User: The target is a nuclear pore complex subunit from Bacteroidota, possibly a single domain of it.

Target sequence: MKPFESHEKEDSPFVIMDAENNNFMISGKSLPEDTFSFYGPILAWLKEYSANPNPKTEFNFKLIYFNTATSKSIVDILILLENIKKCGHDVIVKWHYPEDDEDIQDSGEEFANIIDIPFEQIPYEY

Starting minibinder: SPRMRLNKEEAKDWLEQLFEIYGFSEAERERANEELDEEFEEDADEDGRISFSIFLRMFKKVRNQ

Computed backbone of the complex, before any changes:
Amino acid sequence: MKPFESHEKEDSPFVIMDAENNNFMISGKSLPEDTFSFYGPILAWLKEYSANPNPKTEFNFKLIYFNTATSKSIVDILILLENIKKCGHDVIVKWHYPEDDEDIQDSGEEFANIIDIPFEQIPYEY
Amino acid sequence: SPRMRLNKEEAKDWLEQLFEIYGFSEAERERANEELDEEFEEDADEDGRISFSIFLRMFKKVRNQ
């Protein structure tokens, strides 16, 4: 599959989804003006990927800020990843949070509690 | 977390997006909307919001029959 990449902007995160190099990351600030236009192509790419996924998918989130609309898009991504796991392929989510940001940390724990895929909570210093 | 709760309009918008992603039938769409209306009547907080957890439980129930 051709890699998906979206460059970081003031209100839009960096996105890389590269199956060949097993590199899946969404990072930065997510406040897109039109969430459907921003995340729609990401979800479409992941849906195509889910038809022939890697044996192991490690999906990384490293968000410094995001809104409720992004939270919905994150869950949409997680549902697709859960389906990959249910079809017999290994999946893990790595939720990176600033070590002093309880709000981002708590959001990661909430996502982990509502979806049936392994989460790893990873603090980082910023 | 306020980011992890949604009002009825937001929930209906989210369901529509999920219907398109998963290719729901009209029967499944109708049942999902009925279940959503029931969830808001039963579980909405003082601000008219439900948690993502309640929403997803309802969605998965409809999807699995």
């Amino acid at each position: 599959m051709k890699p998906f990449e979206s460059h970081e902007k003031e209100d839009s995160p960096f996105v890389i989804m590269d199956a060949e190099n097993n590199n899946f990351m969404i990072s930065g600030k997510s406040l897109p003006e039109d969430t459907f236009s921003f995340y729609g192509p990401i979800l479409a790419w992941l849906k195509e990927y889910s038809a022939n996924p890697n044996p192991k998918t490690e999906f990384n989130f490293k968000l410094i800020y995001f809104n409720t609309a992004t939270s919905k898009s994150i869950v949409d991504i997680l549902i697709l990843l859960e389906n990959i796991k249910k079809c017999g392929h290994d999946v893990i989510v790595k939720w990176h949070y600033p070590e002093d940001d309880e709000d981002i940390q708590d959001s990661g724990e909430e996502f982990a509690n509502i979806i049936d895929i392994p989460f790893e909570q990873i603090p980082y210093e910023y | 977390s306020p980011r992890m709760r949604l009002n009825k309009e937001e929930a209906k918008d989210w369901l529509e997006q999920l219907f398109e992603i998963y290719g729901f039938s009209e029967a499944e769409r109708e049942r999902a909307n009925e279940e959503l209306d029931e969830e808001f009547e039963e579980d909405a907080d003082e601000d008219g919001r439900i948690s993502f957890s309640i929403f997803l439980r309802m969605f998965k129930k409809v999807r699995n029959q």

All structures and binding effects here are computed and would need confirming by experiment. What does M4L/L56V do to the binder?

Reply: The predicted effect is positive, and this mutant becomes the baseline. Leu4, in a binder loop, rests against the target's Glu110 and Phe111 as methionine does. In helix 3, the smaller Val56 keeps target Ile114 but trades Val75 for Ile79, which the binder's Tyr22 stops touching. Either substitution could improve the hydrophobic fit.

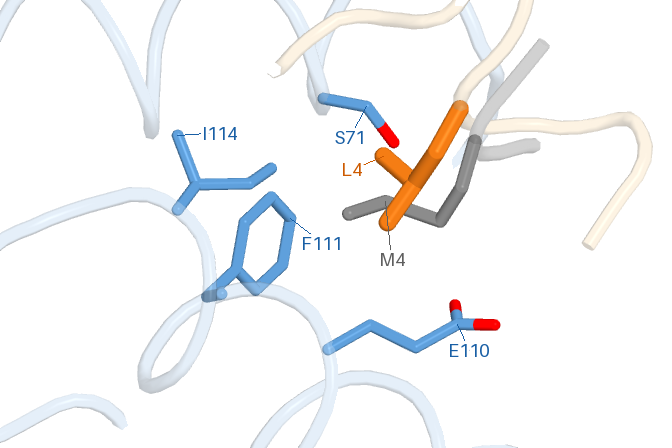
M4L beside target Ser71, Glu110, Phe111 and Ile114, with the old side chain gray, the new one orange and target residues blue. Here and below, any dashes link polar atoms that lie close in one sampled model; only those that persist from model to model count as bonds in the text.

User: What about R3I/W14Q?

Reply: The predicted effect is negative. Loop residue Arg3 hydrogen-bonds to target Ser107 and the Phe66 backbone, which isoleucine's side chain cannot do. In helix 1, Gln14 retains tryptophan's contact with target Lys72 and its hydrogen bond to Asp76, but loses Val75. New contacts from the binder's Glu10, Leu18 and Ile21 apparently fail to compensate.

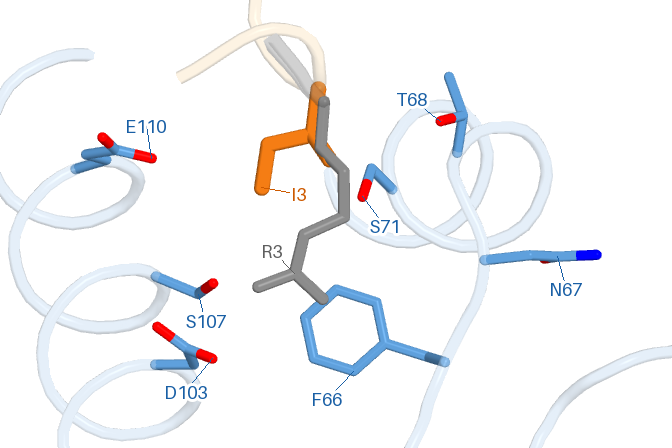
R3I with target Phe66, Ser71, Ser107 and Glu110.

User: And F52E/K60R?

Reply: The predicted effect is strongly negative, with no reliable binding pose. Both sites lie in helix 3, where Phe52 sits against target Ser71, Lys72 and Val75, and Lys60 forms a salt bridge with Glu82. Arginine preserves that charge, so putting a carboxylate in the ring's place is the likelier problem.

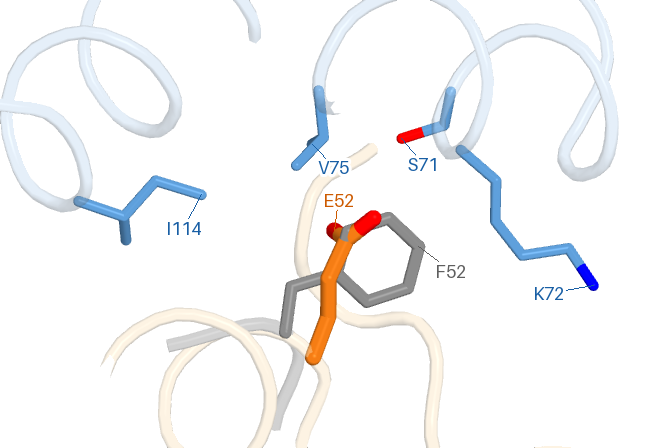
F52E with target Ser71, Lys72 and Val75.

User: How does F52H/R63V fare?

Reply: Again the predicted effect is large and negative, and the binder's placement becomes uncertain. Arg63, in helix 3, only grazes target Ile79 and Asn83, so suspicion falls on position 52. Histidine is aromatic, but smaller and more polar than phenylalanine, and may suit target Val75 poorly.

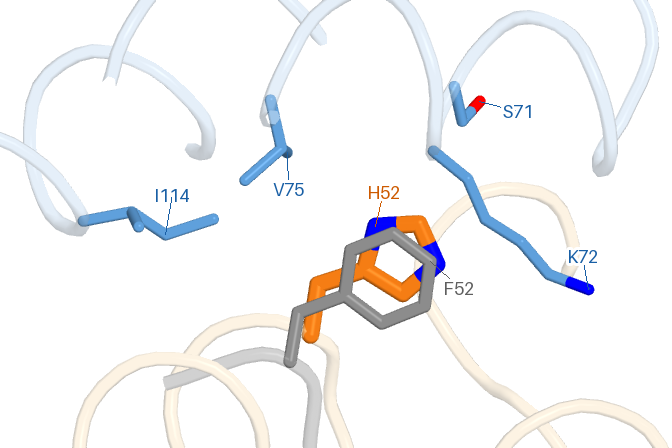
F52H beside target Ser71, Lys72 and Val75.

User: What happens with S1A/R3H?

Reply: The predicted effect is roughly neutral, so the baseline stays. The binder loses Ser1's backbone hydrogen bond to target Glu110 and Arg3's bonds to Phe66 and Ser107, and the replacements hardly reach the target. These loop contacts seem dispensable, which hints that losing Trp14 is the greater cost in R3I/W14Q.

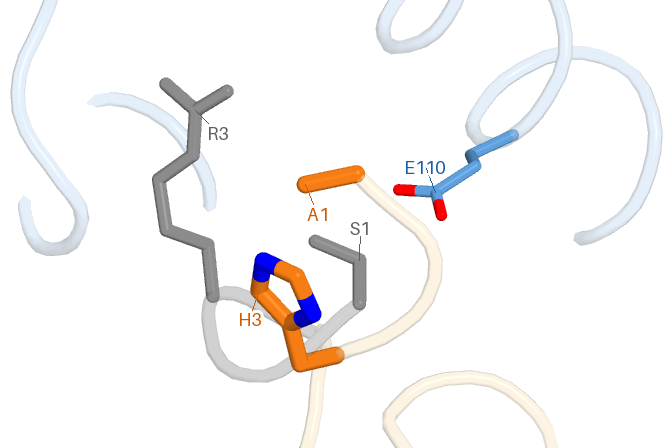
S1A/R3H near target Glu110, with the old binder overlaid on the new pose.

User: What do you make of W14L/I21L/F52M?

Reply: The predicted effect is sharply negative, leaving no dependable pose. Ile21, in helix 1, bonds to target Lys47 through its backbone, which leucine could also do. The other substitutions remove the binder's rings from target Lys72 and Val75, along with Trp14's hydrogen bond to Asp76. Hydrophobicity alone may not replace those flat surfaces.

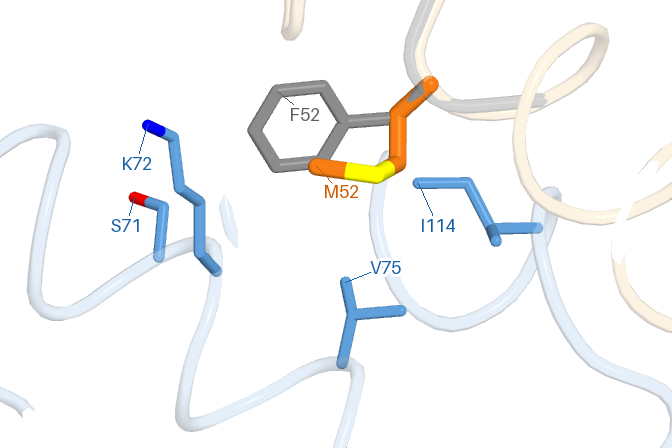
F52M overlaid on the earlier pose, with target Ser71, Lys72 and Val75.

User: And Q17T/K60R?

Reply: This mutant has a negative predicted effect. Gln17, in helix 1, lies against target Phe36, whereas the shorter threonine makes no lasting contact. Arg60 keeps the salt bridge to target Glu82. The lost contact is the visible difference, though arginine's different shape could also matter.

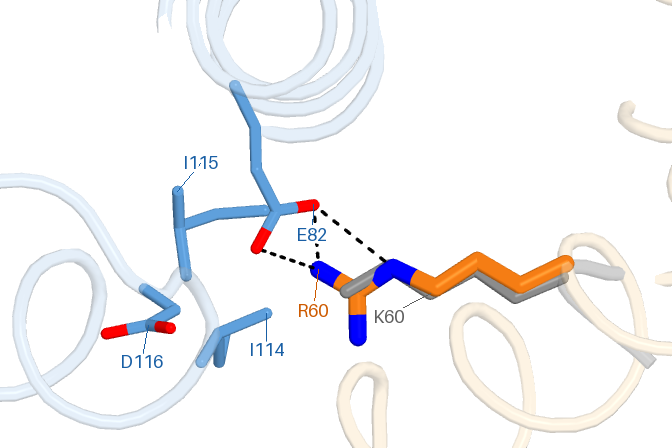
K60R with target Glu82, Ile114, Ile115 and Asp116.

User: What does L18R/F52W do?

Reply: Its predicted effect is strongly negative, and no trustworthy pose emerges. Leu18, in helix 1, only brushes target Asp76, but a charge there could disturb the binder's own packing. Tryptophan may also be too bulky for Phe52's place against target Ser71, Lys72 and Val75.

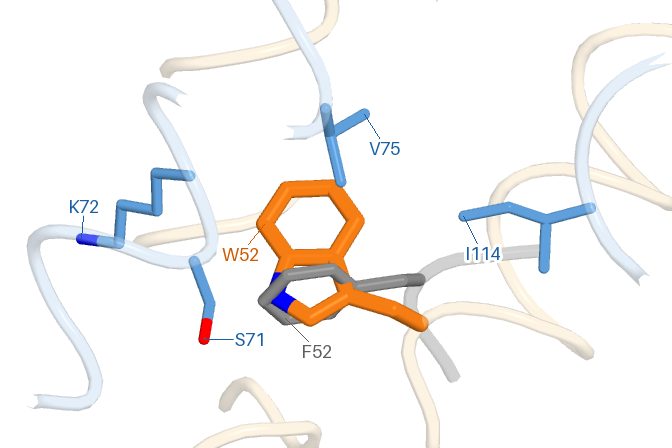
F52W beside target Ser71, Lys72 and Val75.

User: How about E10K/Q17M/F52H?

Reply: The predicted effect is heavily negative, with the pose unresolved. In helix 1, Lys10 puts a positive charge near target Lys72, which Glu10 just skims, and Met17 replaces the glutamine touching Phe36. Every mutant replacing the binder's Phe52 loses its pose, implicating that ring, although it is never changed alone.

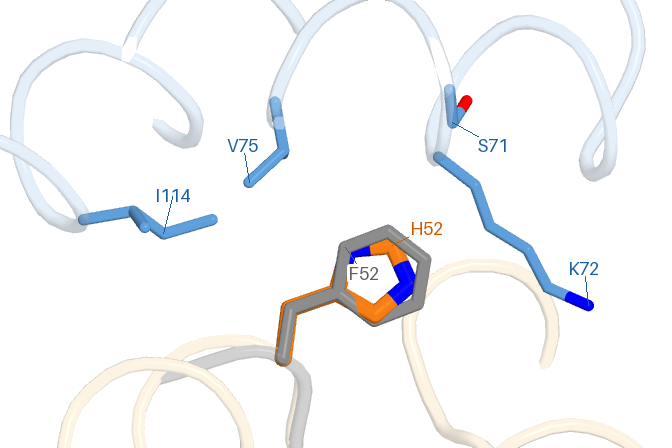
F52H overlaid on the earlier pose, with target Ser71, Lys72 and Val75.

User: What comes of D13E/I21L/Y22F?

Reply: The predicted effect is positive, making this the new baseline. All three sit in helix 1. Position 13 has no stable target contact either way, and Leu21 keeps the backbone bond to target Lys47. Tyr22 touches target Leu80, while Phe22 covers both Leu80 and Ile79, and the binder's Phe59 now meets Ile79 too. Dropping the hydroxyl plausibly suits this nonpolar patch, though the substitutions share the credit.

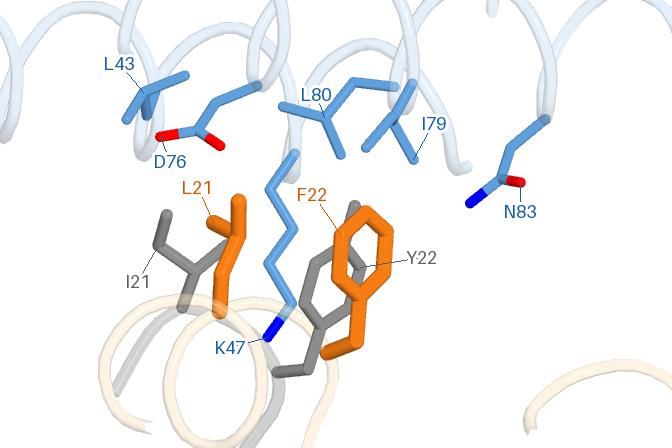
I21L/Y22F with target Lys47, Ile79 and Leu80.

User: And W14R/S53M/F59S?

Reply: A large negative effect is predicted, with no credible pose. Arg14 replaces the ring lying on target Lys72 and Val75 with a charge that could repel the lysine. In helix 3, Ser59 removes the ring contacting target Ile79, while Met53 replaces a serine that scarcely reaches Ile114. The lost aromatic packing is the probable cause.

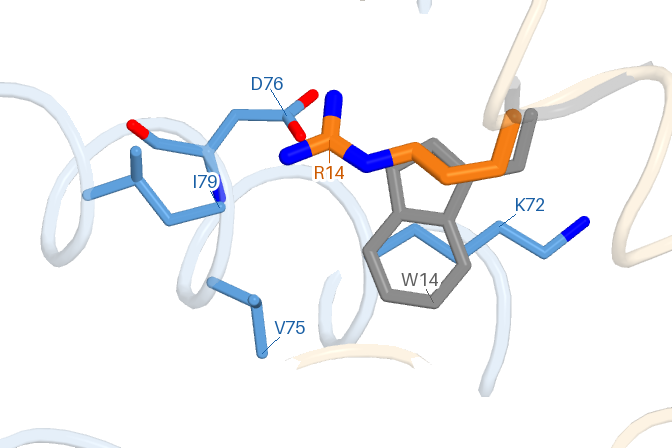
W14R overlaid on the earlier pose, with target Lys72, Val75 and Asp76.

User: What about L4R/L21S?

Reply: The predicted effect is strongly negative, and the binder adopts a different pose. Arg4 forms a salt bridge with target Glu110 but gives up leucine's packing on Glu110 and Phe111. Ser21 hydrogen-bonds to target Asp76 instead of Lys47. These polar contacts appear to be poor substitutes for the leucines.

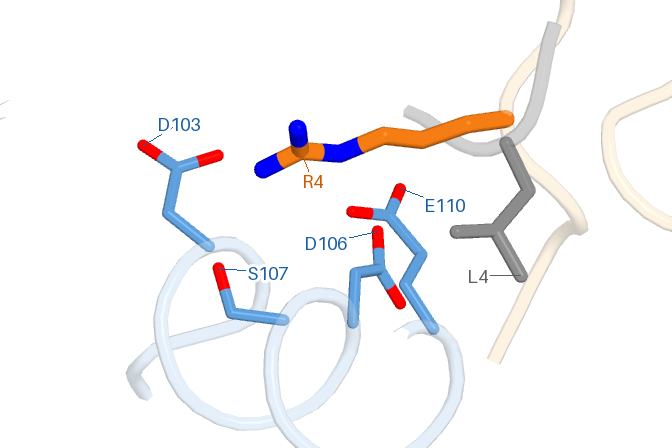
L4R near target Ser107 and Glu110, with the old binder overlaid on the new pose.

User: How does G23D/S53F turn out?

Reply: The predicted effect is positive, and the baseline takes on both substitutions. Gly23, in the loop after helix 1, has no persistent target contact, but aspartate forms a salt bridge with target Lys47. Phe53 packs against target Ile114, which serine hardly reaches. Each adds complementary chemistry, and either or both could explain the gain.

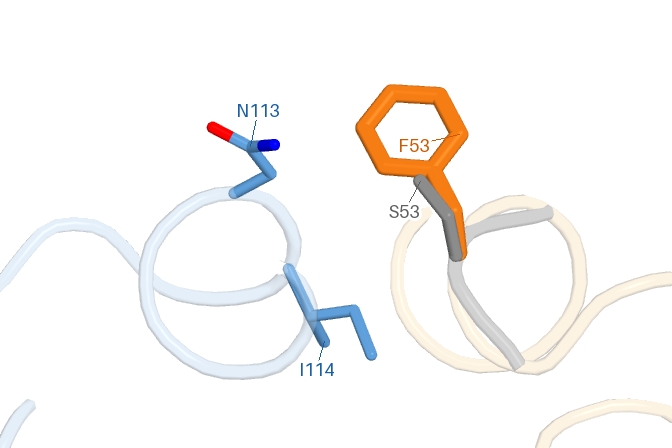
S53F beside target Asn113 and Ile114.

User: What is the effect of R5L/Q17T?

Reply: The predicted effect is essentially neutral, and the baseline is unchanged. Neither residue at loop position 5 engages the target steadily. Gln17 only grazes target Phe36 in this baseline, and Thr17 only grazes Asp76, so there may be little to lose. The binder's Ser1 and Arg3 lose their hydrogen bonds to target Glu110 and Ser107, again without evident cost.

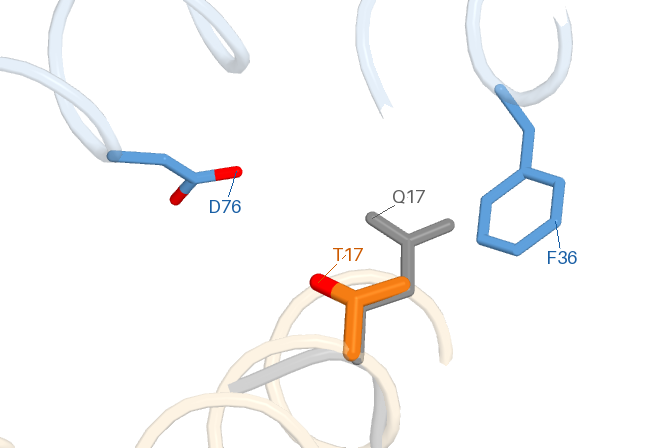
Q17T with target Phe36 and Asp76.

User: And L4E/L21D/N64E?

Reply: Here the predicted effect is large and negative. Glu4 leaves target Glu110 and Phe111 to hydrogen-bond with Thr68, and the binder's Pro2 takes its place as the loop rearranges. Asp21 keeps the backbone bond to target Lys47, but loses leucine's contact with Leu80 and sits near the like-charged Asp76. In helix 3, Glu64 turns a hydrogen bond with target Lys86 into a salt bridge, apparently too little to offset the lost packing and likely repulsion.

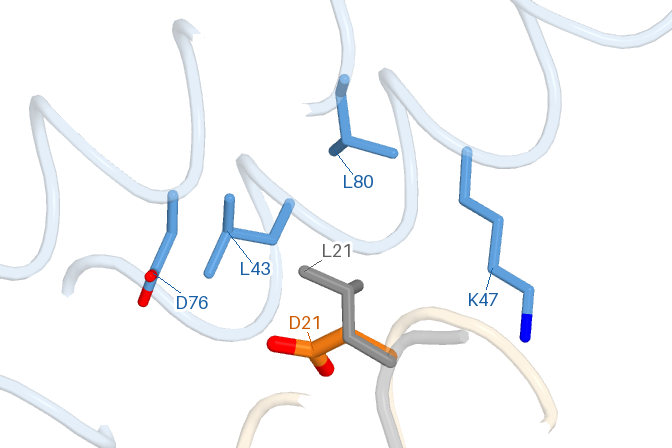
L21D with target Lys47, Asp76 and Leu80.

User: What does L21E/F22V/V56W do?

Reply: The predicted effect is severely negative, with no convincing pose. Glu21 puts a charge where leucine meets target Leu80, and Val22 removes the ring covering Ile79 and Leu80. Tryptophan may crowd the space Val56 occupies against target Ile114. Any of these could contribute.

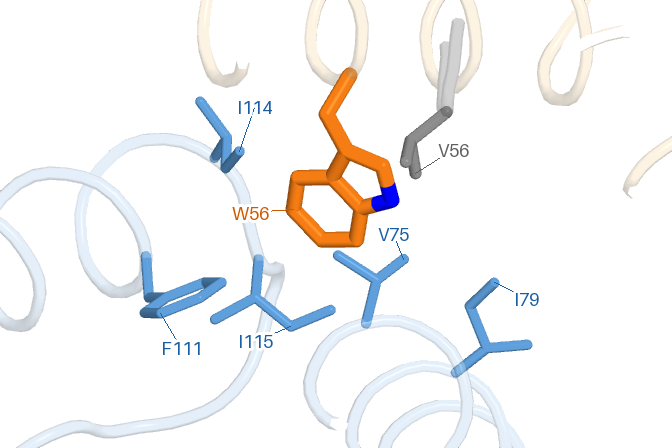
V56W with target Val75, Ile79 and Ile114.

User: Which design comes out best, and what does this target want?

Reply: The best carries M4L/D13E/I21L/Y22F/G23D/S53F/L56V. It is predicted to bind far better than the starting design, with a confidently modelled interface.

Final sequence: SPRLRLNKEEAKEWLEQLFELFDFSEAERERANEELDEEFEEDADEDGRISFFIFVRMFKKVRNQ

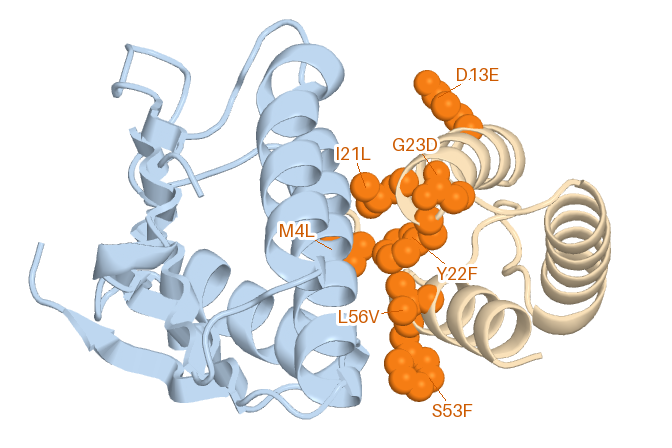
The final complex, with the target pale blue, the binder pale orange and side chains that differ from the start as orange spheres.

The predictions favor hydrophobic coverage of the target's helices, though each position's role is inferred from combined substitutions. The binder's Phe52 and Trp14 appear central, lying against target Lys72 and Val75, with tryptophan also bonding to Asp76. Binder Leu21, Phe22 and Phe59 cover target Ile79 and Leu80, Phe53 and a compact Val56 meet Ile114, and Leu4 rests on Glu110 and Phe111.

Around that core, the favored design pairs opposite charges, binder Asp23 with target Lys47 and binder Lys60 with target Glu82. The hydrogen bonds from binder Ser1 and Arg3 seem optional. The predictions argue against replacing Phe52 or Trp14, shrinking Phe22 or Phe59, putting a bulky ring at 56, or making positions 4 and 21 polar or charged, especially with an acid near target Asp76.